Substitutions in a nanobody against a Leptospiraceae Nudix hydrolase domain

The target is a Nudix hydrolase domain-containing protein from Leptospiraceae.

Target sequence: MSKHGFFQITQKLFLRDGDSLLVLRDQKSGHGDLPGGRMNEDEFFDDWTQSIFREINEELGEDINIEVNPIPIFVHKHRVNDGNFPCIIIAYNAKLIDGNVKLSDEHDYMEWVDIKKFDPKNLFSEYMLDAVQLYLNQYA

Starting nanobody, numbered sequentially along its chain: QVQLVESGGGLVQAGGSLRLSCAASGSSIIGSLVGWYRQAPGKQRELVAAIGGDGIITYADSVKGRFTLSRDNAKNTVYLQMNSLKPEDTAVYYCNVKRVREYWGQGTQVTVSS

The two are predicted to dock like this:
């Protein structure tokens, strides 16, 4: 009997303000991170942009207005922490329109980095590093 | 800030048609959940039709086959074509955009006479 795989989905935003990109650091792991997160089981058959906005509300607060392009720019392999579980990064372009970031406790650092100068090895690791490098190679 | 302006409401006889427009400004509504709600006097506000950021359109059962939601991205505008109108469609119709924040228009009155 063939076995179909089970995979989690994480939606990640390349959130821009002009030439600046918002990067974060996960408080628990100390690794670089992007806005967004894992889709809940009950969200799969609903509008996938709403799961994005839920995560952004949780991570960056209510006082932020962003536009998200609903067409992903790429997908990438990933692993989530608790047991080497396979995950798919679905990456989206987004831009800041107005409002302010208010970080939740999940992240202890944020920075708006210049995409033309930023070296992602300084913050990101493993598959997330590969994904951010892919982005920078194409959009920087 | 997203601002929403509804138009196209009015008085119409049963069996008639109206087209509502919701013009958004301040930000593009692409990638947002955008829709129409209505509220009749003494009733709760109810969903009429919505288009998700993924482009999928949902209709309330009471309007399926009679109402058509569409979006013009170039004009940043959402339309509700309402055909075969009934007296029970009488309500104030509100445009709604949902992303991190939720935005509402002021509403436009639709009155359907017998």
């Amino acid at each position: 009997m063939s076995k179909h795989g089970f995979f989690q989905i994480t939606q990640k935003l390349f959130l821009r303000d002009g030439d600046s990109l918002l990067v974060l650091r996960d408080q628990k792991s100390g690794h670089g991170d992007l806005p967004g997160g894992r889709m809940n089981e009950d969200e799969f058959f609903d509008d996938w942009t709403q799961s994005i906005f839920r995560e952004i509300n949780e991570e960056l607060g209510e006082d932020i207005n962003i536009e998200v392009n609903p067409i992903p720019i790429f997908v990438h392999k990933h692993r989530v922490n608790d047991g080497n579980f396979p995950c798919i990064i679905i990456a989206y372009n987004a831009k800041l329109i107005d409002g302010n970031v208010k970080l939740s406790d999940e992240h202890d650092y944020m920075e708006w980095v210049d995409i033309k100068k930023f070296d992602p090895k300084n913050l990101f690791s493993e598959y997330m590093l590969d994904a951010v490098q892919l982005y920078l190679n194409q959009y920087a | 800030q997203v601002q929403l302006v509804e138009s196209g409401g009015g008085l119409v006889q049963a069996g008639g048609s109206l087209r509502l427009s919701c013009a958004a400004s301040g930000s593009s509504i692409i990638g947002s959940l955008v829709g129409w709600y209505r509220q009749a006097p003494g009733k709760q506000r109810e969903l009429v039709a919505a288009i998700g950021g993924d482009g999928i359109i949902t209709y309330a059962d009471s309007v399926k086959g009679r109402f058509t939601l569409s979006r013009d991205n170039a004009k940043n505008t959402v339309y509700l074509q309402m055909n075969s109108l009934k007296p029970e469609d009488t309500a104030v119709y509100y445009c709604n955009v949902k992303r991190v924040r939720e935005y509402w228009g002021q509403g436009t009155q639709v009155t359907v006479s017998s």

All structures and changes in binding described here are predictions, not measurements.

Does I30L/R99M damage predicted binding to the target? It doesn't; binding is predicted to improve. In the binder's CDR1, Ile30 rests against target Pro70, while Leu30 also reaches target Glu67. In CDR3, Met99 keeps the arginine's contact with target Phe53 but gives up its hydrogen bonds to Asn65 and the Ile66 backbone. Binder Ser28 trades a backbone bond to Glu67 for side-chain bonding and packing, while binder Gln1 and Ser27 lose their bonds to target Asp98 and Glu67, respectively. Better nonpolar fit may outweigh the lost bonds, though neither substitution can be credited alone. Both are carried forward.

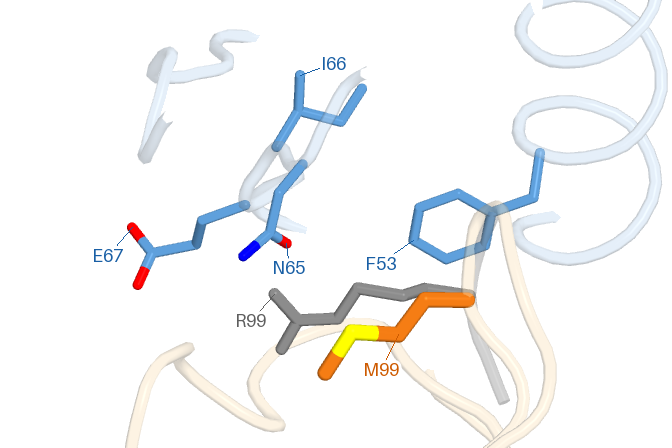
R99M with target Phe53, Asn65, Ile66 and Glu67, showing the old side chain in gray, the new one in orange and the target's residues in blue. These views use one predicted model apiece and draw its polar contacts as dashes; the text goes by what most predictions agree on, which may be fewer bonds.

Is predicted binding better after R101K, or not? Not better; it is about unchanged. Arg101 in the binder's CDR3 lies against target Glu62, hydrogen bonds to its backbone and forms a salt bridge with target Asp63. Lysine keeps only the packing against Glu62. Those polar bonds seem to add little, or perhaps a positive charge near this acidic loop is enough. Arg101 stays.

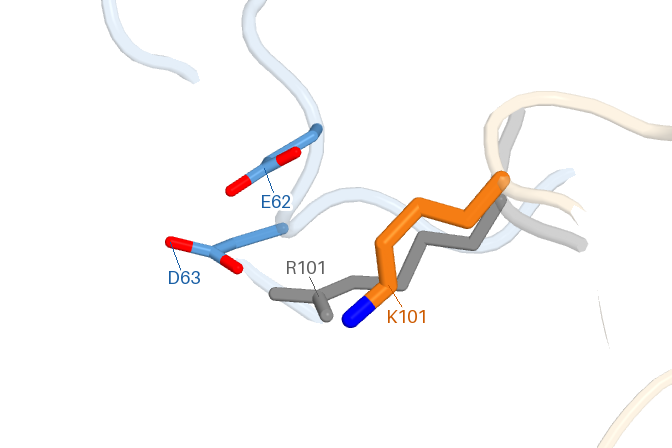
R101K beside target Glu62 and Asp63.

After G53Y/V100F, does predicted binding go down? Yes, it goes down sharply. Before the change, binder Gly53 in CDR2 makes a backbone hydrogen bond to target Asp47. Binder Val100 nestles among target Phe53, Ile56, Asn57 and Glu62, with a backbone bond to Asn57. The variant cannot be placed reliably on the target, so its contacts are unknown. Either aromatic ring could be too large for its site, and neither is kept.

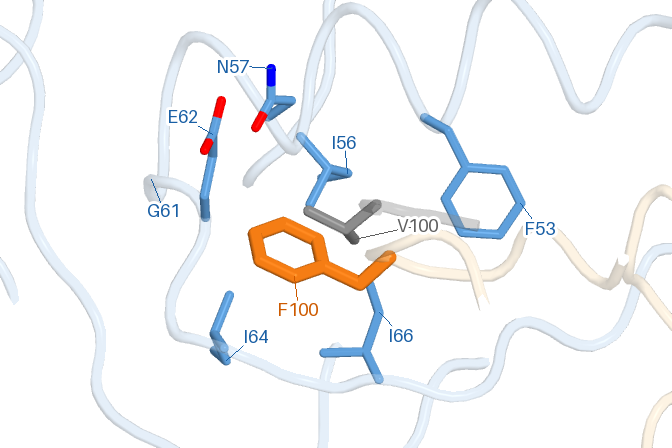
V100F among target Phe53, Ile56, Asn57, Glu62, Ile64 and Ile66.

Is the I29L/G53S variant predicted to be a stronger binder than the best design so far? Yes, stronger. Binder Ser53 retains the backbone bond to target Asp47, adds side-chain hydrogen bonds to Asp47 and Thr49, and fits against target Thr49 and Pro70. Binder Val100 gains contact with target Ile66, while binder Asp54 loses its backbone bond to Asp47. Position 29 in CDR1 has no lasting target contact as either residue. A small hydroxyl finding polar partners is thus the likelier explanation, although it is not tested alone. Both substitutions are carried forward.

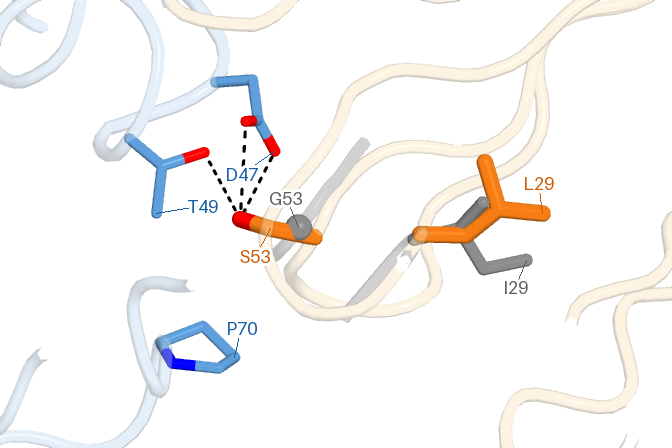
G53S and I29L, with target Asp47, Thr49 and Pro70.

Would the G31R variant be expected to bind less well than the best design so far? Yes, far less well. Binder Gly31 in CDR1 hydrogen bonds through its backbone to Thr49 on a target helix, and with arginine no dependable bound structure emerges. Glycine allows a close approach and backbone angles that other residues resist, and either property could matter here. Gly31 stays.

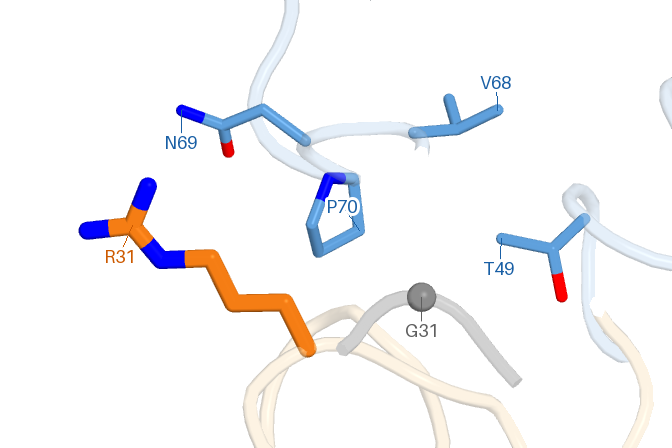
G31R with target Thr49, Val68, Asn69 and Pro70.

How does S28A/R101Y affect the bound state? The modelled bound state is greatly destabilised. Binder Ser28 hydrogen bonds to and lies against target Glu67, while binder Arg101 touches target Glu62 and pairs with Asp63. The variant's position is uncertain, but alanine has no hydroxyl to offer and tyrosine brings no positive charge to the acidic loop. Either loss, or both, could be responsible. The pair is dropped.

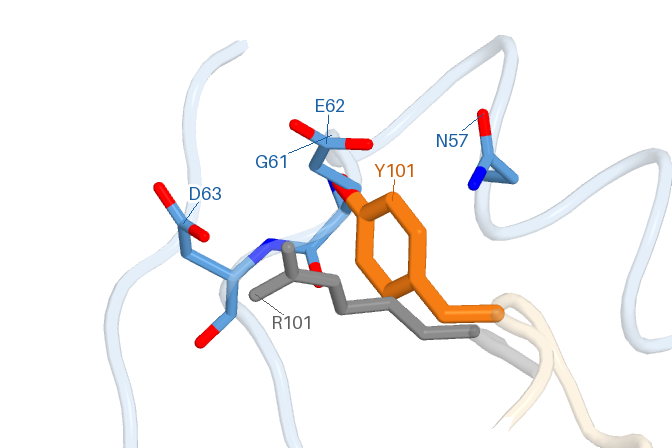
R101Y laid onto the earlier design's pose, with target Asn57, Gly61, Glu62 and Asp63.

Does G31R/R101H damage predicted binding? It does; predicted binding suffers badly. The original binder residues supply the backbone bond to target Thr49 and the contacts with target Glu62 and Asp63, and the variant settles into no clear arrangement. Histidine is shorter than arginine and mostly neutral, but G31R is already very harmful alone, so this result says little about position 101. Neither substitution is kept.

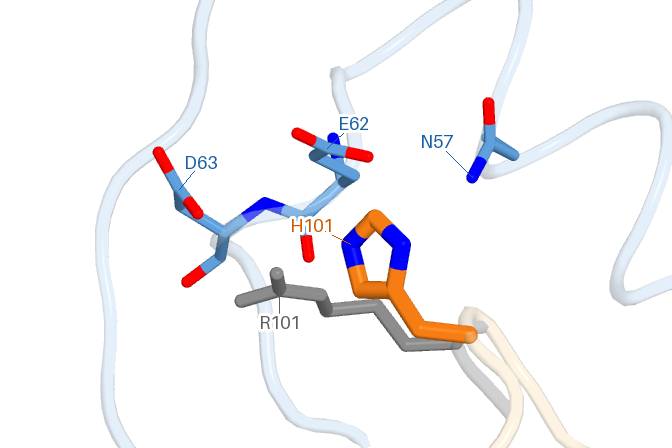
R101H laid onto the earlier design's pose, with target Asn57, Glu62 and Asp63.

Is predicted binding better after G26D/S32L, or not? It is not; it is much worse. In the binder's CDR1, Gly26 makes a backbone hydrogen bond to target Asn65, and Ser32 only grazes target Gln50 and Phe53. The new contacts cannot be read with confidence. Aspartate may disturb the loop or be repelled by this acidic face of the target, and leucine may lack room. The two effects cannot be separated, and the pair is set aside.

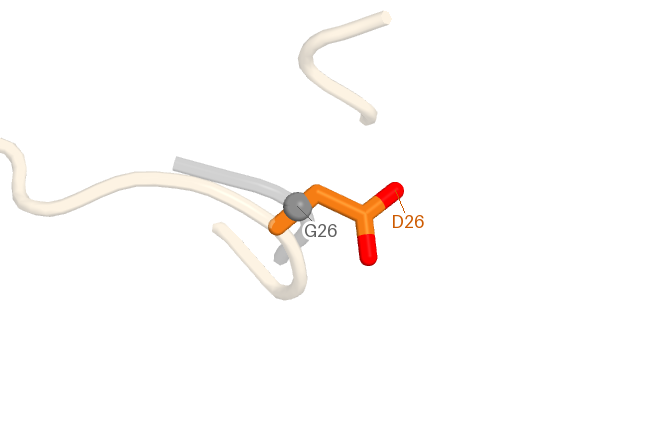
G26D laid onto the earlier design's pose, with no target residue close enough to be drawn.

After G31Y/S32N, does predicted binding fall? Yes, it falls a long way. Binder Tyr31 leans on target Asn69 and Pro70, but the glycine's backbone bond to target Thr49 is gone. Binder Asn32 brushes only Phe53, where serine also brushes Gln50. Elsewhere, binder Leu30 loses Pro70 and binder Ser53 loses its hydrogen bond to Thr49. The ring appears to gain its contacts by displacing more useful ones, though Asn32 may share the blame. Neither substitution is kept.

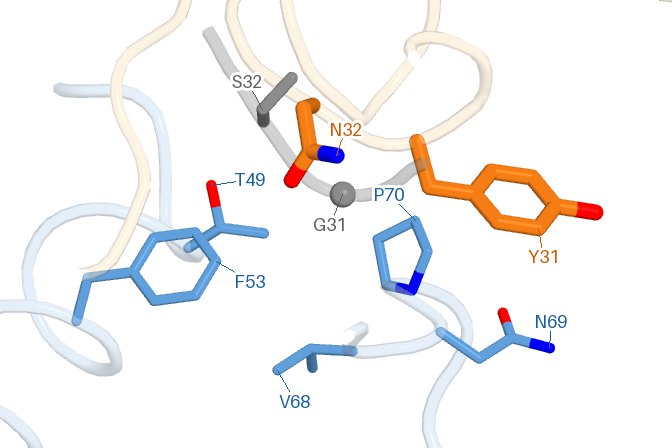
G31Y and S32N with target Thr49, Phe53, Val68, Asn69 and Pro70.

Is the S53M variant predicted to be a stronger binder than the best design so far? No, far weaker. Binder Ser53 hydrogen bonds to target Asp47 and Thr49 and sits against Thr49 and Pro70, whereas methionine yields no trustworthy placement. It removes the hydroxyl and adds length in what is probably a tight space. That reading also fits the tolerated glycine and the poor showing of the variant containing Tyr53. Serine stays.

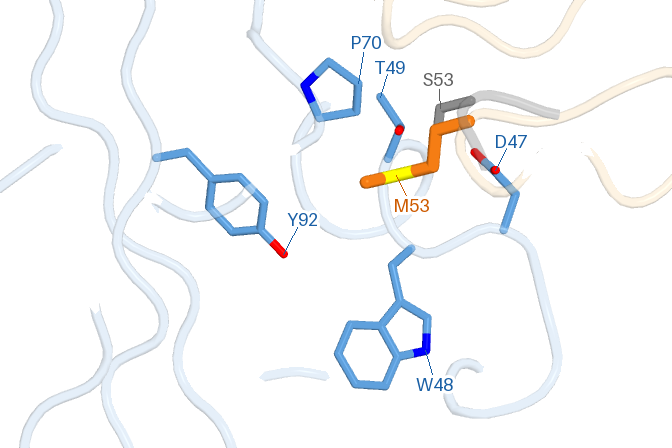
S53M with target Asp47, Trp48, Thr49, Pro70 and Tyr92.

Would the S27N variant be expected to bind less well than the best design so far? No, it is predicted to bind better. Binder Ser27 in CDR1 hydrogen bonds to target Asn65. Asparagine keeps that bond, packs against Asn65 and adds a hydrogen bond to the backbone of target Ile66. Its amide reaches farther than a serine hydroxyl and offers separate donor and acceptor groups, which plausibly suits this target strand. S27N is carried forward.

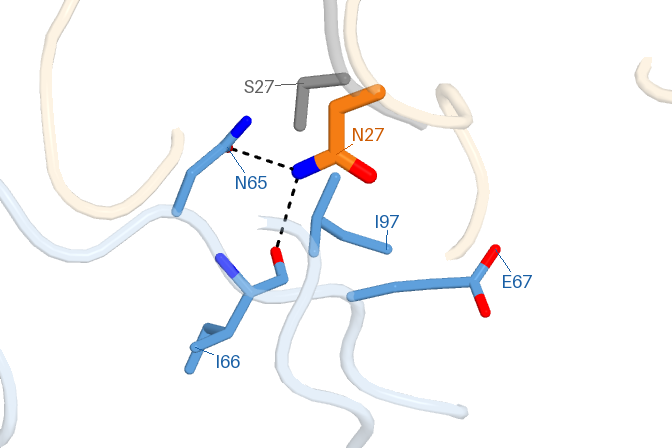
S27N with target Asn65, Ile66, Glu67 and Ile97.

How would you characterise the impact of K98R on the bound state? The computed bound state is strongly destabilised. Binder Lys98 in CDR3 bonds to target Gln50 through its backbone, and the arginine variant has no well-defined position on the target. The contacts do not explain this, since arginine offers the same backbone and charge. Its broader tip might upset the loop's shape, but that is a guess. Lys98 stays.

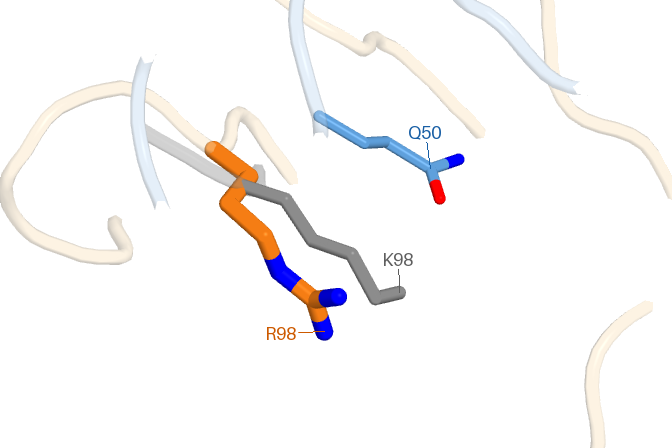
K98R beside target Gln50.

Does D54E damage predicted binding? It doesn't; predicted binding holds about steady. Binder Asp54 in CDR2 sits close to target Asp47, another negative charge, and glutamate does the same. Lengthening the side chain seems neither to relieve the repulsion nor to find a new partner. Asp54 is retained.

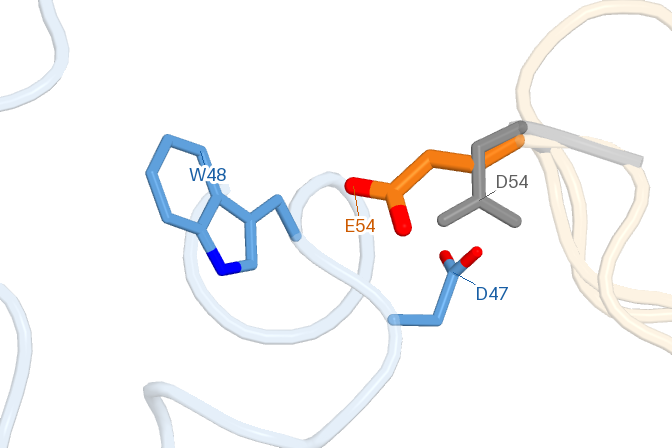
D54E beside target Asp47 and Trp48.

Is predicted binding better after L33G/Y103W, or not? No, it is far worse. Binder Leu33 in CDR1 rests on target Gln50, while binder Tyr103 in CDR3 has no consistent contact with the target. How the variant would sit is unresolved. Glycine removes the packing side chain and loosens the backbone, making it the natural suspect, but tryptophan could alter CDR3 indirectly. Both substitutions are discarded.

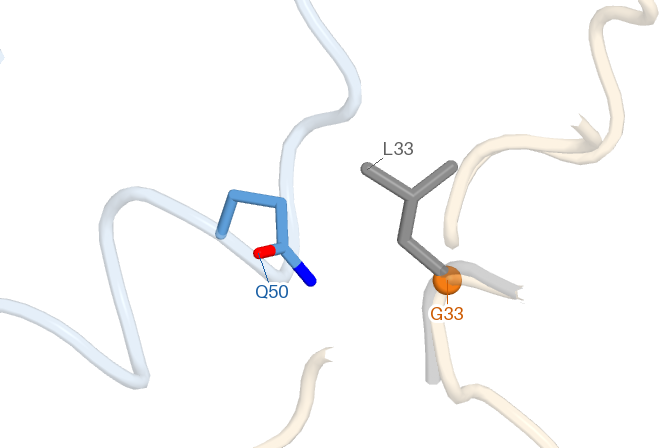
L33G laid onto the earlier design's pose, with target Gln50.

After L33D, does predicted binding go down? Yes, steeply. The binder leucine that lies against target Gln50 becomes a short, charged residue, and no reliable complex is found. Aspartate probably gives up that packing, is costly to strip of water and brings another negative charge toward target Asp47. This variant shows that position 33 is sensitive on its own, and Leu33 stays.

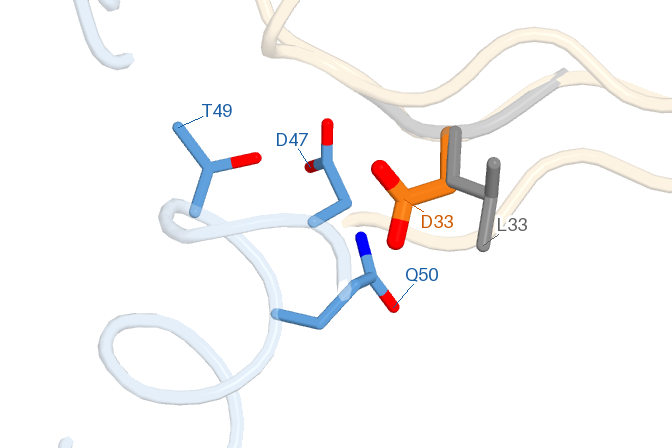
L33D laid onto the earlier design's pose, with target Asp47, Thr49 and Gln50.

Is the S32G variant predicted to be a stronger binder than the best design so far? No, much weaker. Binder Ser32 makes only glancing contact with target Gln50 and Phe53, yet with glycine the nanobody cannot be positioned with any certainty. Such light contacts do not account for the loss. Serine may help hold CDR1 in shape, which would also fit the poor results of the variants containing Leu32 and Asn32. Serine is retained.

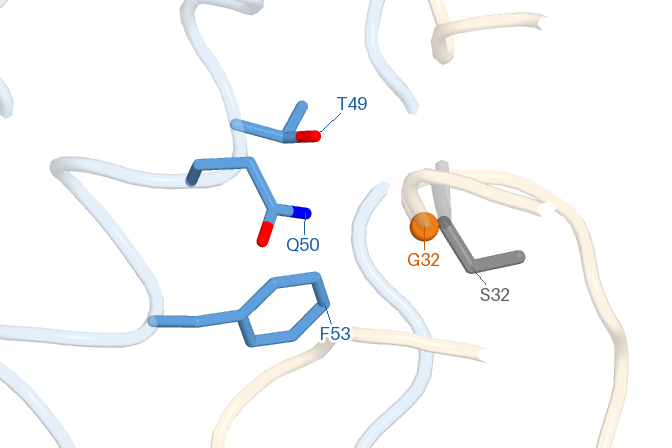
S32G laid onto the earlier design's pose, with target Thr49, Gln50 and Phe53.

Would the G52Y variant be expected to bind less well than the best design so far? Yes, by a wide margin. Binder Gly52 in CDR2 just skims target Asp47. Tyrosine instead lies against target Asp46, and the nanobody shifts on the target. Binder Ser28 no longer packs against target Glu67, and binder Asp54 is no longer close to Asp47. The ring probably pushes the interface out of alignment, at a cost that neither its new contact nor the eased repulsion repays. Gly52 stays.

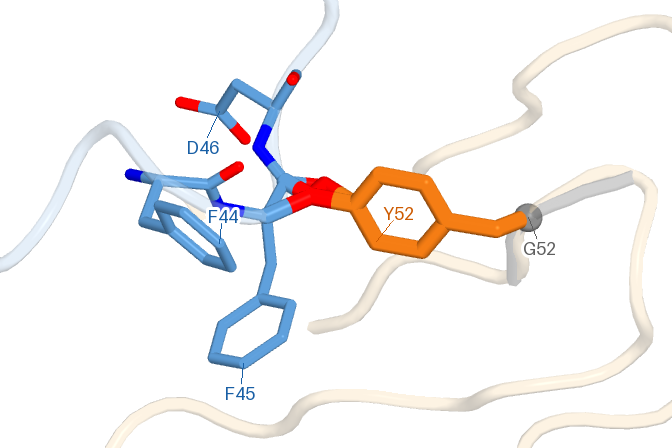
G52Y with target Phe44, Phe45 and Asp46, the old binder laid onto the new pose.

The best design overall carries S27N/I29L/I30L/G53S/R99M. It is predicted to bind far better than the starting nanobody, and its interface is modelled with confidence.

Final sequence: QVQLVESGGGLVQAGGSLRLSCAASGNSLLGSLVGWYRQAPGKQRELVAAIGSDGIITYADSVKGRFTLSRDNAKNTVYLQMNSLKPEDTAVYYCNVKMVREYWGQGTQVTVSS

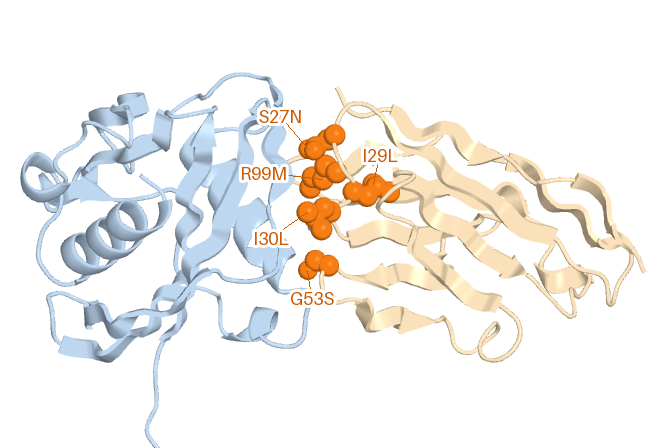
The whole final complex, with the target in pale blue, the binder in pale orange and the side chains that differ from the start as orange spheres.

Against this target, the predictions favor a nonpolar CDR3 tip supported by closely fitted polar contacts. Binder Val100 sits among target Phe53, Ile56, Asn57, Glu62, Ile64 and Ile66, and binder Met99 also covers Phe53. Along the target strand, the binder's Asn27 amide engages Asn65 and the Ile66 backbone, and its Ser28 hydroxyl engages Glu67. Binder Leu30 supplies packing against target Glu67 and Pro70, as binder Leu33 does against Gln50. In CDR2, the small, polar Ser53 suits target Asp47 and Thr49. Of the retained substitutions, only S27N is shown to help by itself. Arginine and lysine serve about equally at binder position 101 beside the acidic loop, as do aspartate and glutamate at position 54.

The predictions disfavor bulky side chains at binder positions 31, 52 and 53, and aspartate in place of Leu33. They also favor keeping binder Ser32 and Lys98, which matter more than their contacts suggest. The evidence against Asp26, Ala28, Gly33, Phe100, Trp103 and a ring at position 101 of the binder is less direct, because each appears only alongside another substitution. Overall, the predicted gains come from modest changes that extend existing contacts while leaving room for the binder's backbone to meet the target.